A phenylalanine on a β-strand of the ribosome maturation factor RimM, from the Bacteroidota/Chlorobiota group, was the most distinctive residue of the site studied here. It lay in a largely hydrophobic stretch bordered by polar and acidic loops, opposite a helical minibinder of 76 residues. All structures and outcomes below reflect how a computational model saw the interface, and none came from an experiment.

Target sequence: MIPISELDLVKIGELIRTHGYKGEAVIKLTINFERITITELIFLVIDGNKVPFFFSYPPKPYKKNGLLIKLDNIDSDTEIEKLINAPVFTENKNITEELNEESEIPENFDVYNGEFLIGRSGTYLNIPSNPILSVFSKKGNEILIPVNDQFLKSIDYEKKTIIFDLPEGLIEINE

Starting binder sequence: MKEFEKLSDEELRKVLKKLIKYYEKKPEKKKVVIQAQDLLESEKNIELARKQGGYKGSPFIYVYKAIDEFIKELKQ

Predicted starting complex, target first:
Amino acid sequence: MIPISELDLVKIGELIRTHGYKGEAVIKLTINFERITITELIFLVIDGNKVPFFFSYPPKPYKKNGLLIKLDNIDSDTEIEKLINAPVFTENKNITEELNEESEIPENFDVYNGEFLIGRSGTYLNIPSNPILSVFSKKGNEILIPVNDQFLKSIDYEKKTIIFDLPEGLIEINE
Amino acid sequence: MKEFEKLSDEELRKVLKKLIKYYEKKPEKKKVVIQAQDLLESEKNIELARKQGGYKGSPFIYVYKAIDEFIKELKQ
Repeated sequence: MIPISELDLVKIGELIRTHGYKGEAVIKLTINFERITITELIFLVIDGNKVPFFFSYPPKPYKKNGLLIKLDNIDSDTEIEKLINAPVFTENKNITEELNEESEIPENFDVYNGEFLIGRSGTYLNIPSNPILSVFSKKGNEILIPVNDQFLKSIDYEKKTIIFDLPEGLIEINE
Repeated sequence: MKEFEKLSDEELRKVLKKLIKYYEKKPEKKKVVIQAQDLLESEKNIELARKQGGYKGSPFIYVYKAIDEFIKELKQ
């Protein structure tokens, strides 16, 4: 078993209140629930130290980005109340990278610079600090367009159009 | 009286090491091993465990019970 002191623990939220009278409680998450792989245990900070606790049953989603939990051997509101405001940690390996669905640029959409058709969208390369959209002209030439909030103006999923506002000369280079 | 409370920190660490070695291949004792390792690695958690004293609702309950059982078997 790997020593607990060597675990890469990351904060995922805080125990914010009791739930009922049988020892359940609510964690308010600071990371989207969908990114967290729930295991059999979690860590609460008590007296400045991370302490492992075991779940009695798998946590359940609760309201907006919360978890309803029950910890082993903590069976009353009086017992769990002592832990309210404790920071909550899990292993970093249980956290997946956030999928940026909004930065995903669809393929085979018509791509415009302002009112002018550039071509059809191809592969989107979501490279950190340099995201690039491949666009194929009518003749099949590949045009590489940098993607950022200054340039990308809209995506219309009904019309299948993507509108950019690009600096003059950028497309002439990539043609 | 709980046996955990009778042990010095040095004696406790020796018992915790023995518990880990004895139970490391027994899946049903996984919680004991996790808690024993936590206590071995953290003087603050030993201090917290002494304040809890084997009390119901303690996060260290499994290691308290295992220590009691282990020492009882040695006395027989």

The binder's second helix lay across that phenylalanine, Phe54, and reached the target's Pro52 and N-terminus. Its third helix met the target around Ile46 and Asn49, while the following loop and fourth helix approached target Val51, Asp72 and Asn73. Each substitution was made in the binder and judged against the working design, the best obtained up to that point.

The Q35F design was predicted to bind worse than the starting sequence. Gln35, in the second helix, had rested against target Phe54, but with phenylalanine there the binder could not be placed reliably. Although aromatic rings often pair well, this position may have suited a slimmer, more flexible side chain.

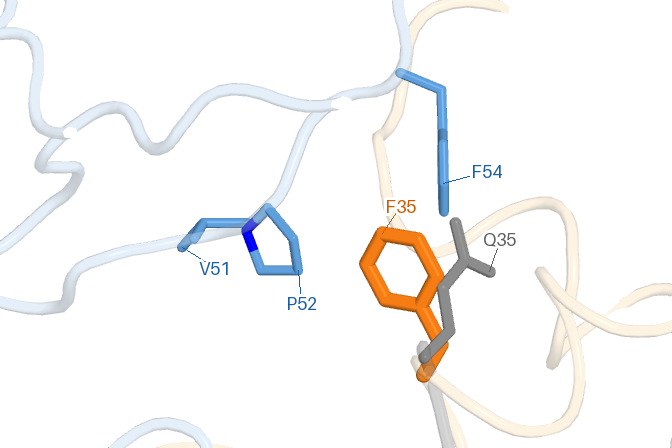
Q35F beside target Val51, Pro52 and Phe54, with the old side chain in gray, the new one in orange and target residues in blue. Each close-up shows one of several predicted models, with close polar atoms joined by dashes; some don't hold up in repeat predictions, and the text doesn't count them.

Y55F brought a predicted loss and left the binding mode uncertain. Tyr55, in the binder's loop, had made no consistent contact with the target, so the contacts did not explain the result. Its hydroxyl, the only group removed, may have helped to shape the loop.

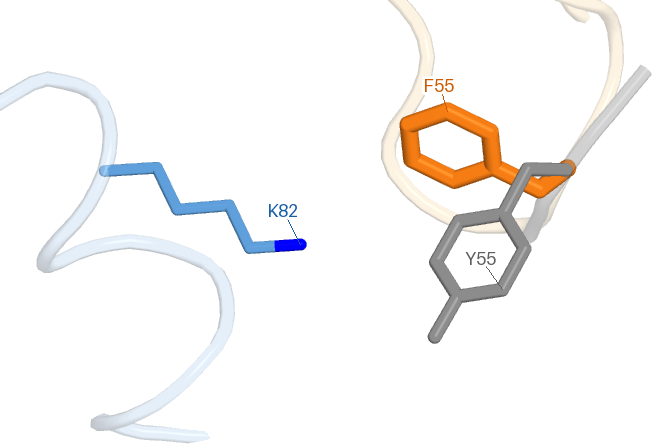
Y55F, shown with target Lys82.

With G57L, predicted affinity fell sharply. Binder Gly57 had formed a main-chain hydrogen bond with the backbone of target Asn73, whereas the variant had no dependable docked position. Glycine permits close approach and unusual backbone angles, and leucine probably interfered with one or both.

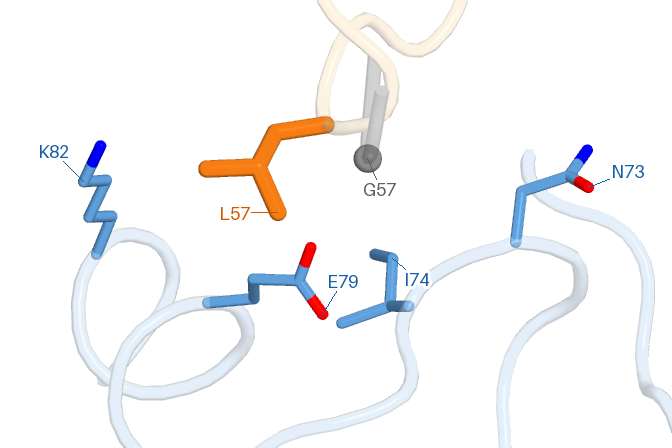
G57L among target Asn73, Ile74, Glu79 and Lys82.

L48V left predicted binding about the same, and leucine was retained. Either side chain at this third-helix position touched target Ile46. Binder Asn45 gained a hydrogen bond to the backbone of target Lys50, while contacts with target Ile4, Asn49 and Pro52 were lost elsewhere. A shorter hydrophobic residue thus seemed tolerable here.

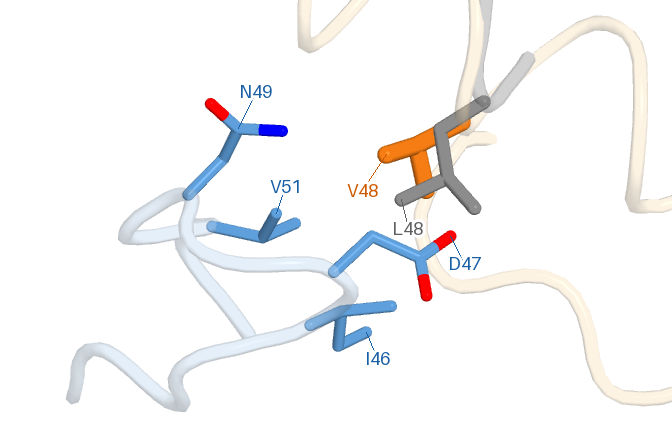
L48V near target Ile46, Asp47, Asn49 and Val51.

A large predicted loss followed K51M. Lys51, in the binder's third helix, had only grazed target Asp47, yet the model could not settle on an arrangement for the variant. Methionine has a similar length but no charge, suggesting that attraction to the aspartate mattered more than the slight contact implied.

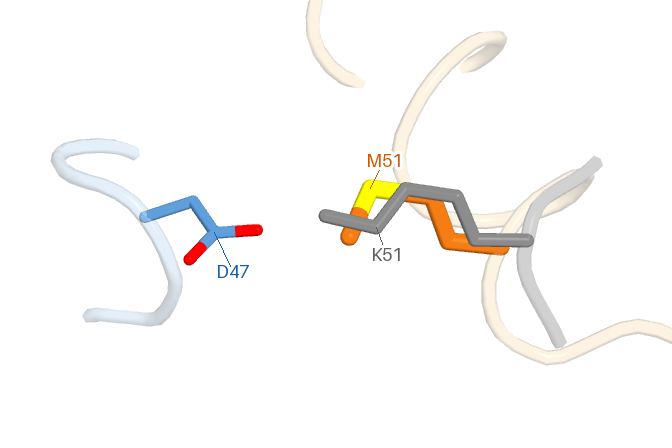
K51M near target Asp47, with the variant laid onto the earlier design's pose.

The K44E design was predicted to bind worse. Lys44, also in the third helix, had lain against target Asn49, and the complex became uncertain once its charge was reversed. The new glutamate may have been repelled by nearby target Asp47.

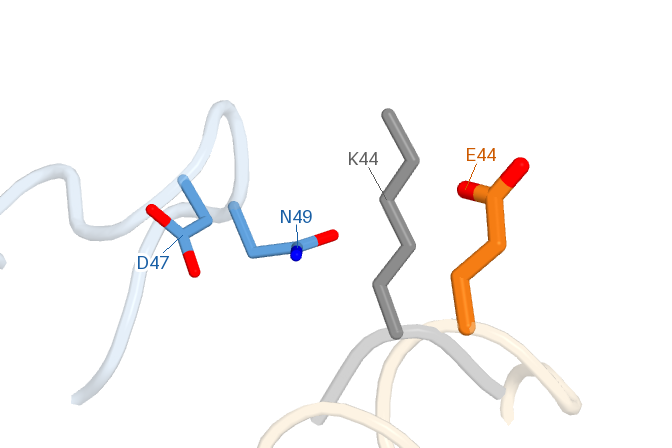
K44E beside target Asp47 and Asn49.

Predicted affinity fell with K56N. Lys56, in the binder's loop, had brushed target Asn73 and Glu79, while the asparagine variant could not be docked with any assurance. A short, neutral amide presumably offered less to this acidic region than a long, positively charged side chain.

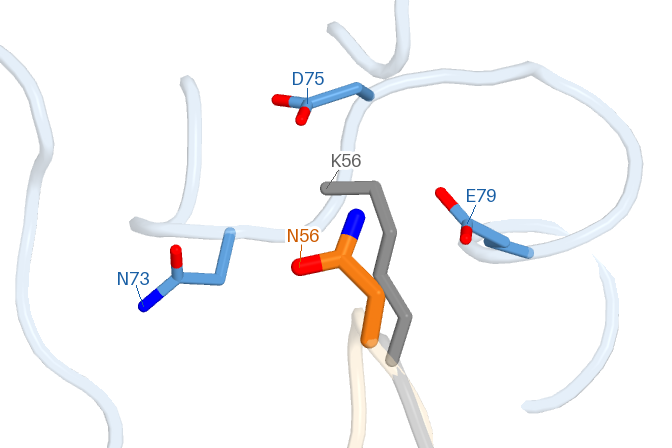
K56N with target Asn73, Asp75 and Glu79.

F60M was predicted to bind much worse. Binder Phe60, in the same loop, had sat against target Val51, and its replacement left the binder's position unresolved. Methionine is also hydrophobic, so the breadth or rigidity of the ring was probably what counted.

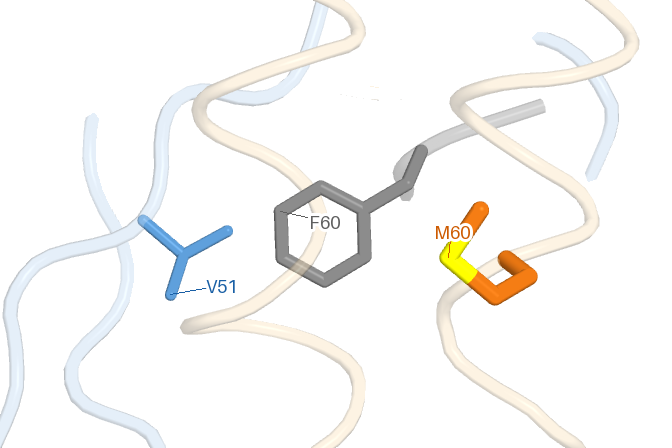
F60M near target Val51, with the variant superimposed on the earlier design's pose.

K31D produced a large predicted loss. From the second helix, Lys31 had both contacted target Phe54 and formed a salt bridge with target Asp72. No trustworthy complex emerged with aspartate, which is shorter and would likely have set one negative charge against another.

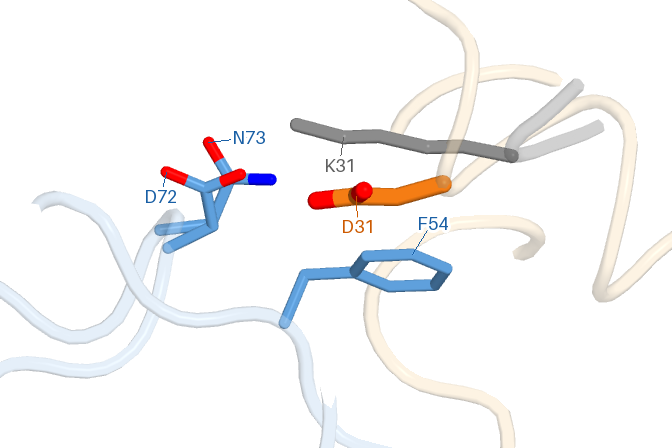
K31D with target Phe54, Asp72 and Asn73.

For S58Q, predicted affinity dropped steeply and the docking became unreliable. Binder Ser58 had been in only marginal contact with target Asn73, too little to account for the effect. A small serine can stabilize a turn in ways that glutamine cannot, so the cause may have lain within the binder's loop.

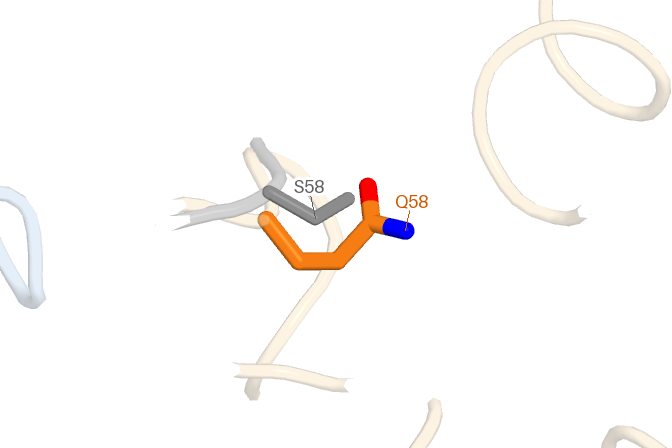
S58Q, with no target residue close enough to be drawn.

D38F gave a large predicted gain and became the working design. Asp38, in the second helix, had held a charged group against target Ile4 and Pro52. Phenylalanine kept those contacts and also reached target Val51, plausibly covering a nonpolar patch that the carboxylate had suited poorly. Elsewhere, binder Lys56 and Tyr62 gained hydrogen bonds to target Asn73, and binder Leu48 met target Asn49. The design advanced even though binder Ser42 and Asn45 lost their hydrogen bonds to Asn49 and binder Pro59 left Val51.

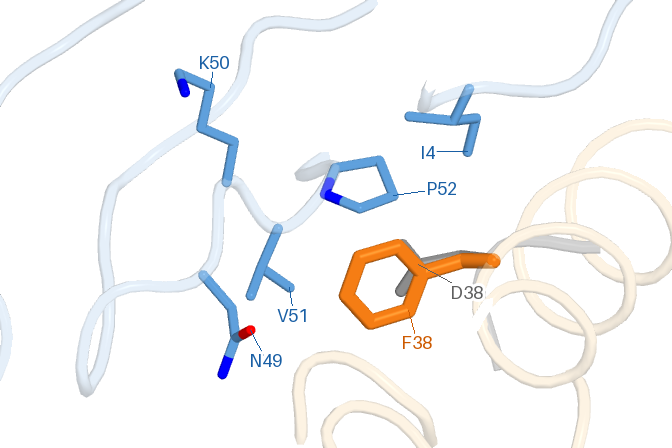
D38F among target Ile4, Asn49, Lys50, Val51 and Pro52.

In this new background, F38M made no appreciable difference to predicted binding, and phenylalanine stayed. Methionine reached the same target residues, Ile4, Val51 and Pro52, apparently an adequate hydrophobic substitute in this setting. Binder Pro59 replaced Phe60 against target Val51, and binder Lys56 gained a salt bridge with target Glu79.

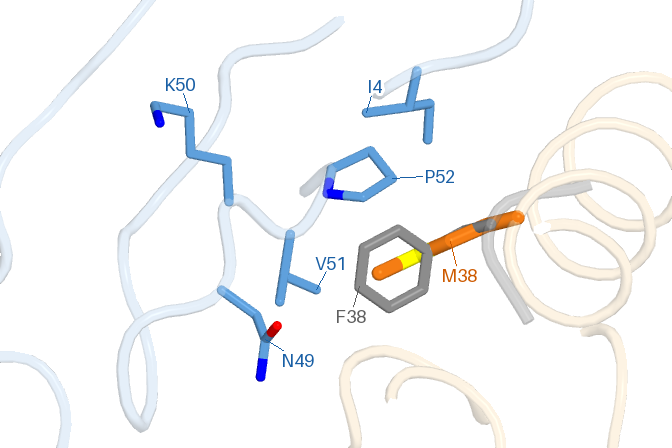
F38M with target Ile4, Val51, Pro52 and their neighbors.

Predicted affinity rose with Y62H, which was carried forward together with D38F. Tyr62, in the fourth helix, had touched target Phe54 and hydrogen-bonded to target Asp72 and Asn73; histidine kept only the bond to Asp72. The smaller ring may have let the neighboring parts settle differently. Binder Leu48 now reached target Val51, and the backbone of binder Tyr55 bonded to Asn73. Binder Lys56 gave up its links to target Asn73 and Asp75 for a salt bridge with Glu79.

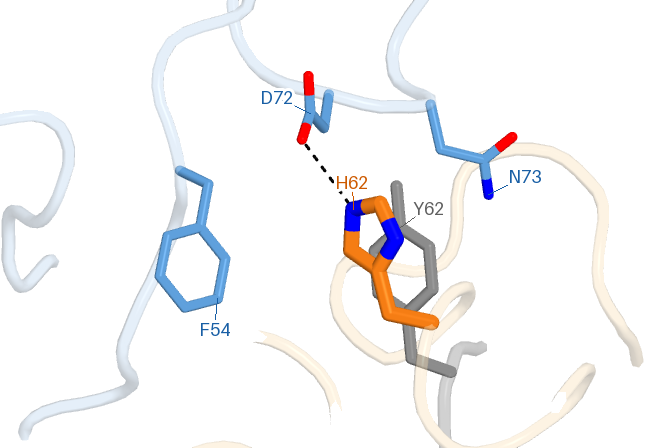
Y62H beside target Phe54, Asp72 and Asn73.

When F38M was tested again, now alongside His62, it was predicted to bind far worse. Methionine still touched target Ile4, Val51 and Pro52. However, binder Leu48 moved from target Ile46 and Val51 to Asp47, and the backbone bond from binder Tyr55 to target Asn73 disappeared, although binder Lys56 regained its earlier partners. The arrangement adopted with His62 seemed to depend on the rigid ring at position 38, showing that a substitution tolerated in one background can be costly in another.

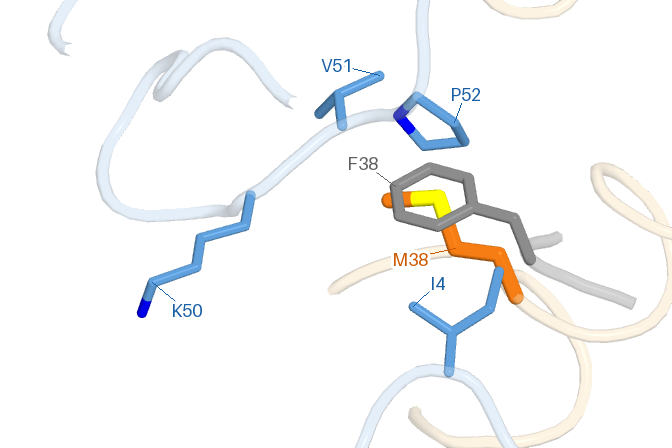
F38M in the His62 background, with target Ile4, Lys50, Val51 and Pro52.

K31F led to a steep fall in predicted affinity. The new ring preserved the contact with target Phe54, but the salt bridge to target Asp72 was gone. Taken with K31D, this suggested that the position needed its positive charge and that hydrophobic contact alone could not replace it.

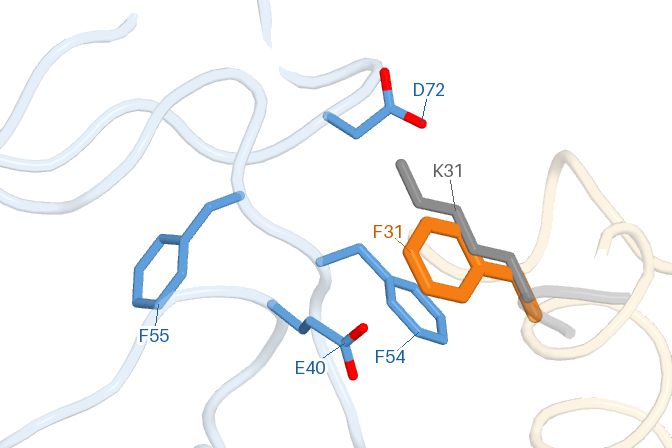
K31F with target Glu40, Phe54, Phe55 and Asp72.

The I61L design was predicted to bind much worse. Both isomers touched target Asn73 from the start of the fourth helix, but with leucine the backbones of binder Tyr55 and Ser58 lost their hydrogen bonds to that residue, and binder Leu48 left target Val51. New contacts from binder Lys56 to target Asp75 and binder His62 to target Phe54 evidently did not compensate. The β-branched shape of isoleucine may have braced the adjoining loop.

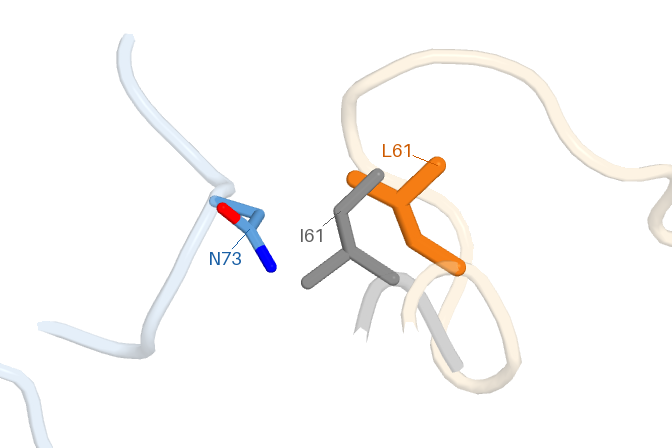
I61L next to target Asn73.

Q35H resulted in a predicted loss. Histidine maintained the contact with target Phe54, touched target Pro52 and hydrogen-bonded to its backbone. Meanwhile, binder Leu48 lost target Val51, and binder Lys56 switched from target Glu79 to Asp75. As with Q35F, a ring here may have disturbed the wider fit, despite the local gains.

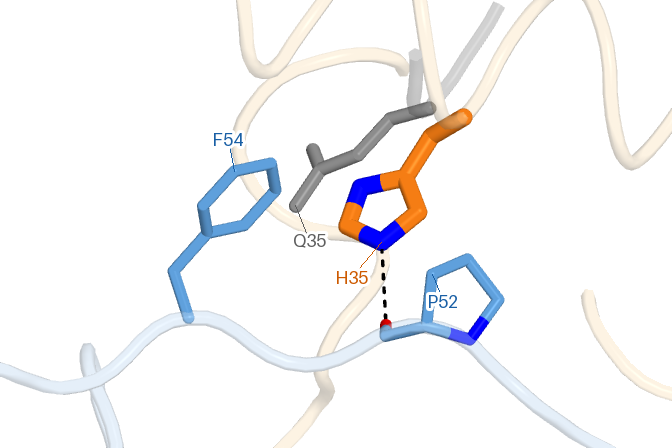
Q35H beside target Pro52 and Phe54.

With I61P, predicted affinity fell. Proline still met target Asn73, and new contacts appeared between binder Lys56 and target Glu79 and between binder Pro59 and target Val51. The contacts therefore did not explain the loss, though proline, like leucine, may have supported the loop less well than isoleucine.

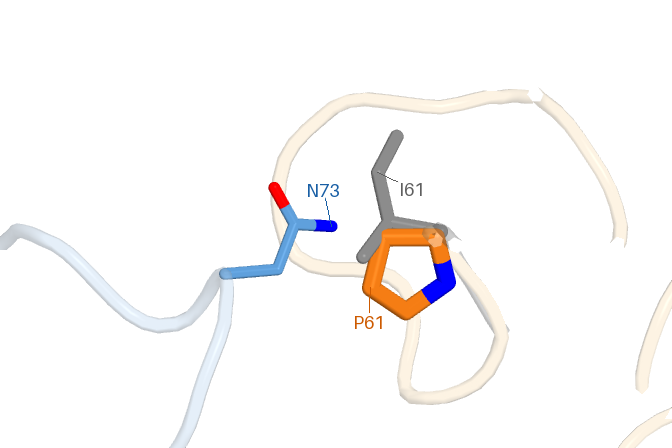
I61P next to target Asn73.

The best design overall carried D38F and Y62H. It was predicted to bind far better than the starting sequence, and its interface was modelled with confidence.

Final binder sequence: MKEFEKLSDEELRKVLKKLIKYYEKKPEKKKVVIQAQFLLESEKNIELARKQGGYKGSPFIHVYKAIDEFIKELKQ

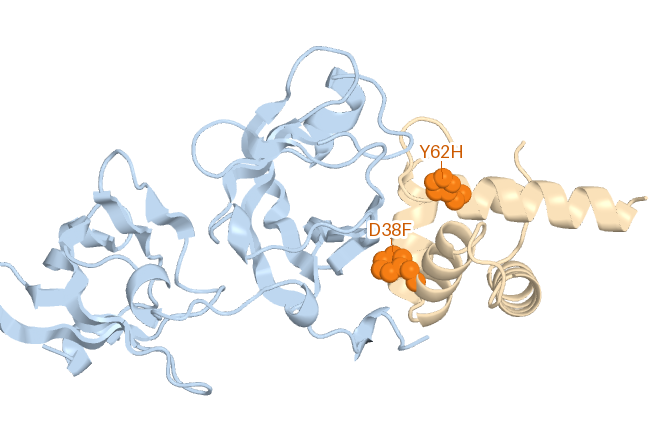
The final complex, with the target in pale blue, the binder in pale orange and the side chains that differ from the start as orange spheres.

Taken together, the predictions favored a hydrophobic center with polar and positively charged residues around it. Binder position 38 was best served by phenylalanine over target Ile4, Val51 and Pro52, with methionine matching it only alongside Tyr62. Binder Phe60 covered target Val51, and position 48 accepted leucine or, in the starting background, valine against target Ile46. Binder Ile34, Gln37 and Glu41, which were never varied, held the target's N-terminus, and the likewise untested Lys30 paired with target Glu40.

Around target Phe54 and Asp72, the preferred binder residues were lysine at 31, glutamine at 35 and histidine at 62. Target Asn73 was held by backbone hydrogen bonds from the binder's loop, where the predictions favored keeping Tyr55, Gly57 and Ser58, together with the adjoining Ile61. They argued against removing the positive charges at binder positions 31, 44, 51 and 56, enlarging the small loop residues, or placing a ring at position 35. Even conservative substitutions in and beside the loop lowered predicted affinity, and additional contacts did not by themselves make a better design.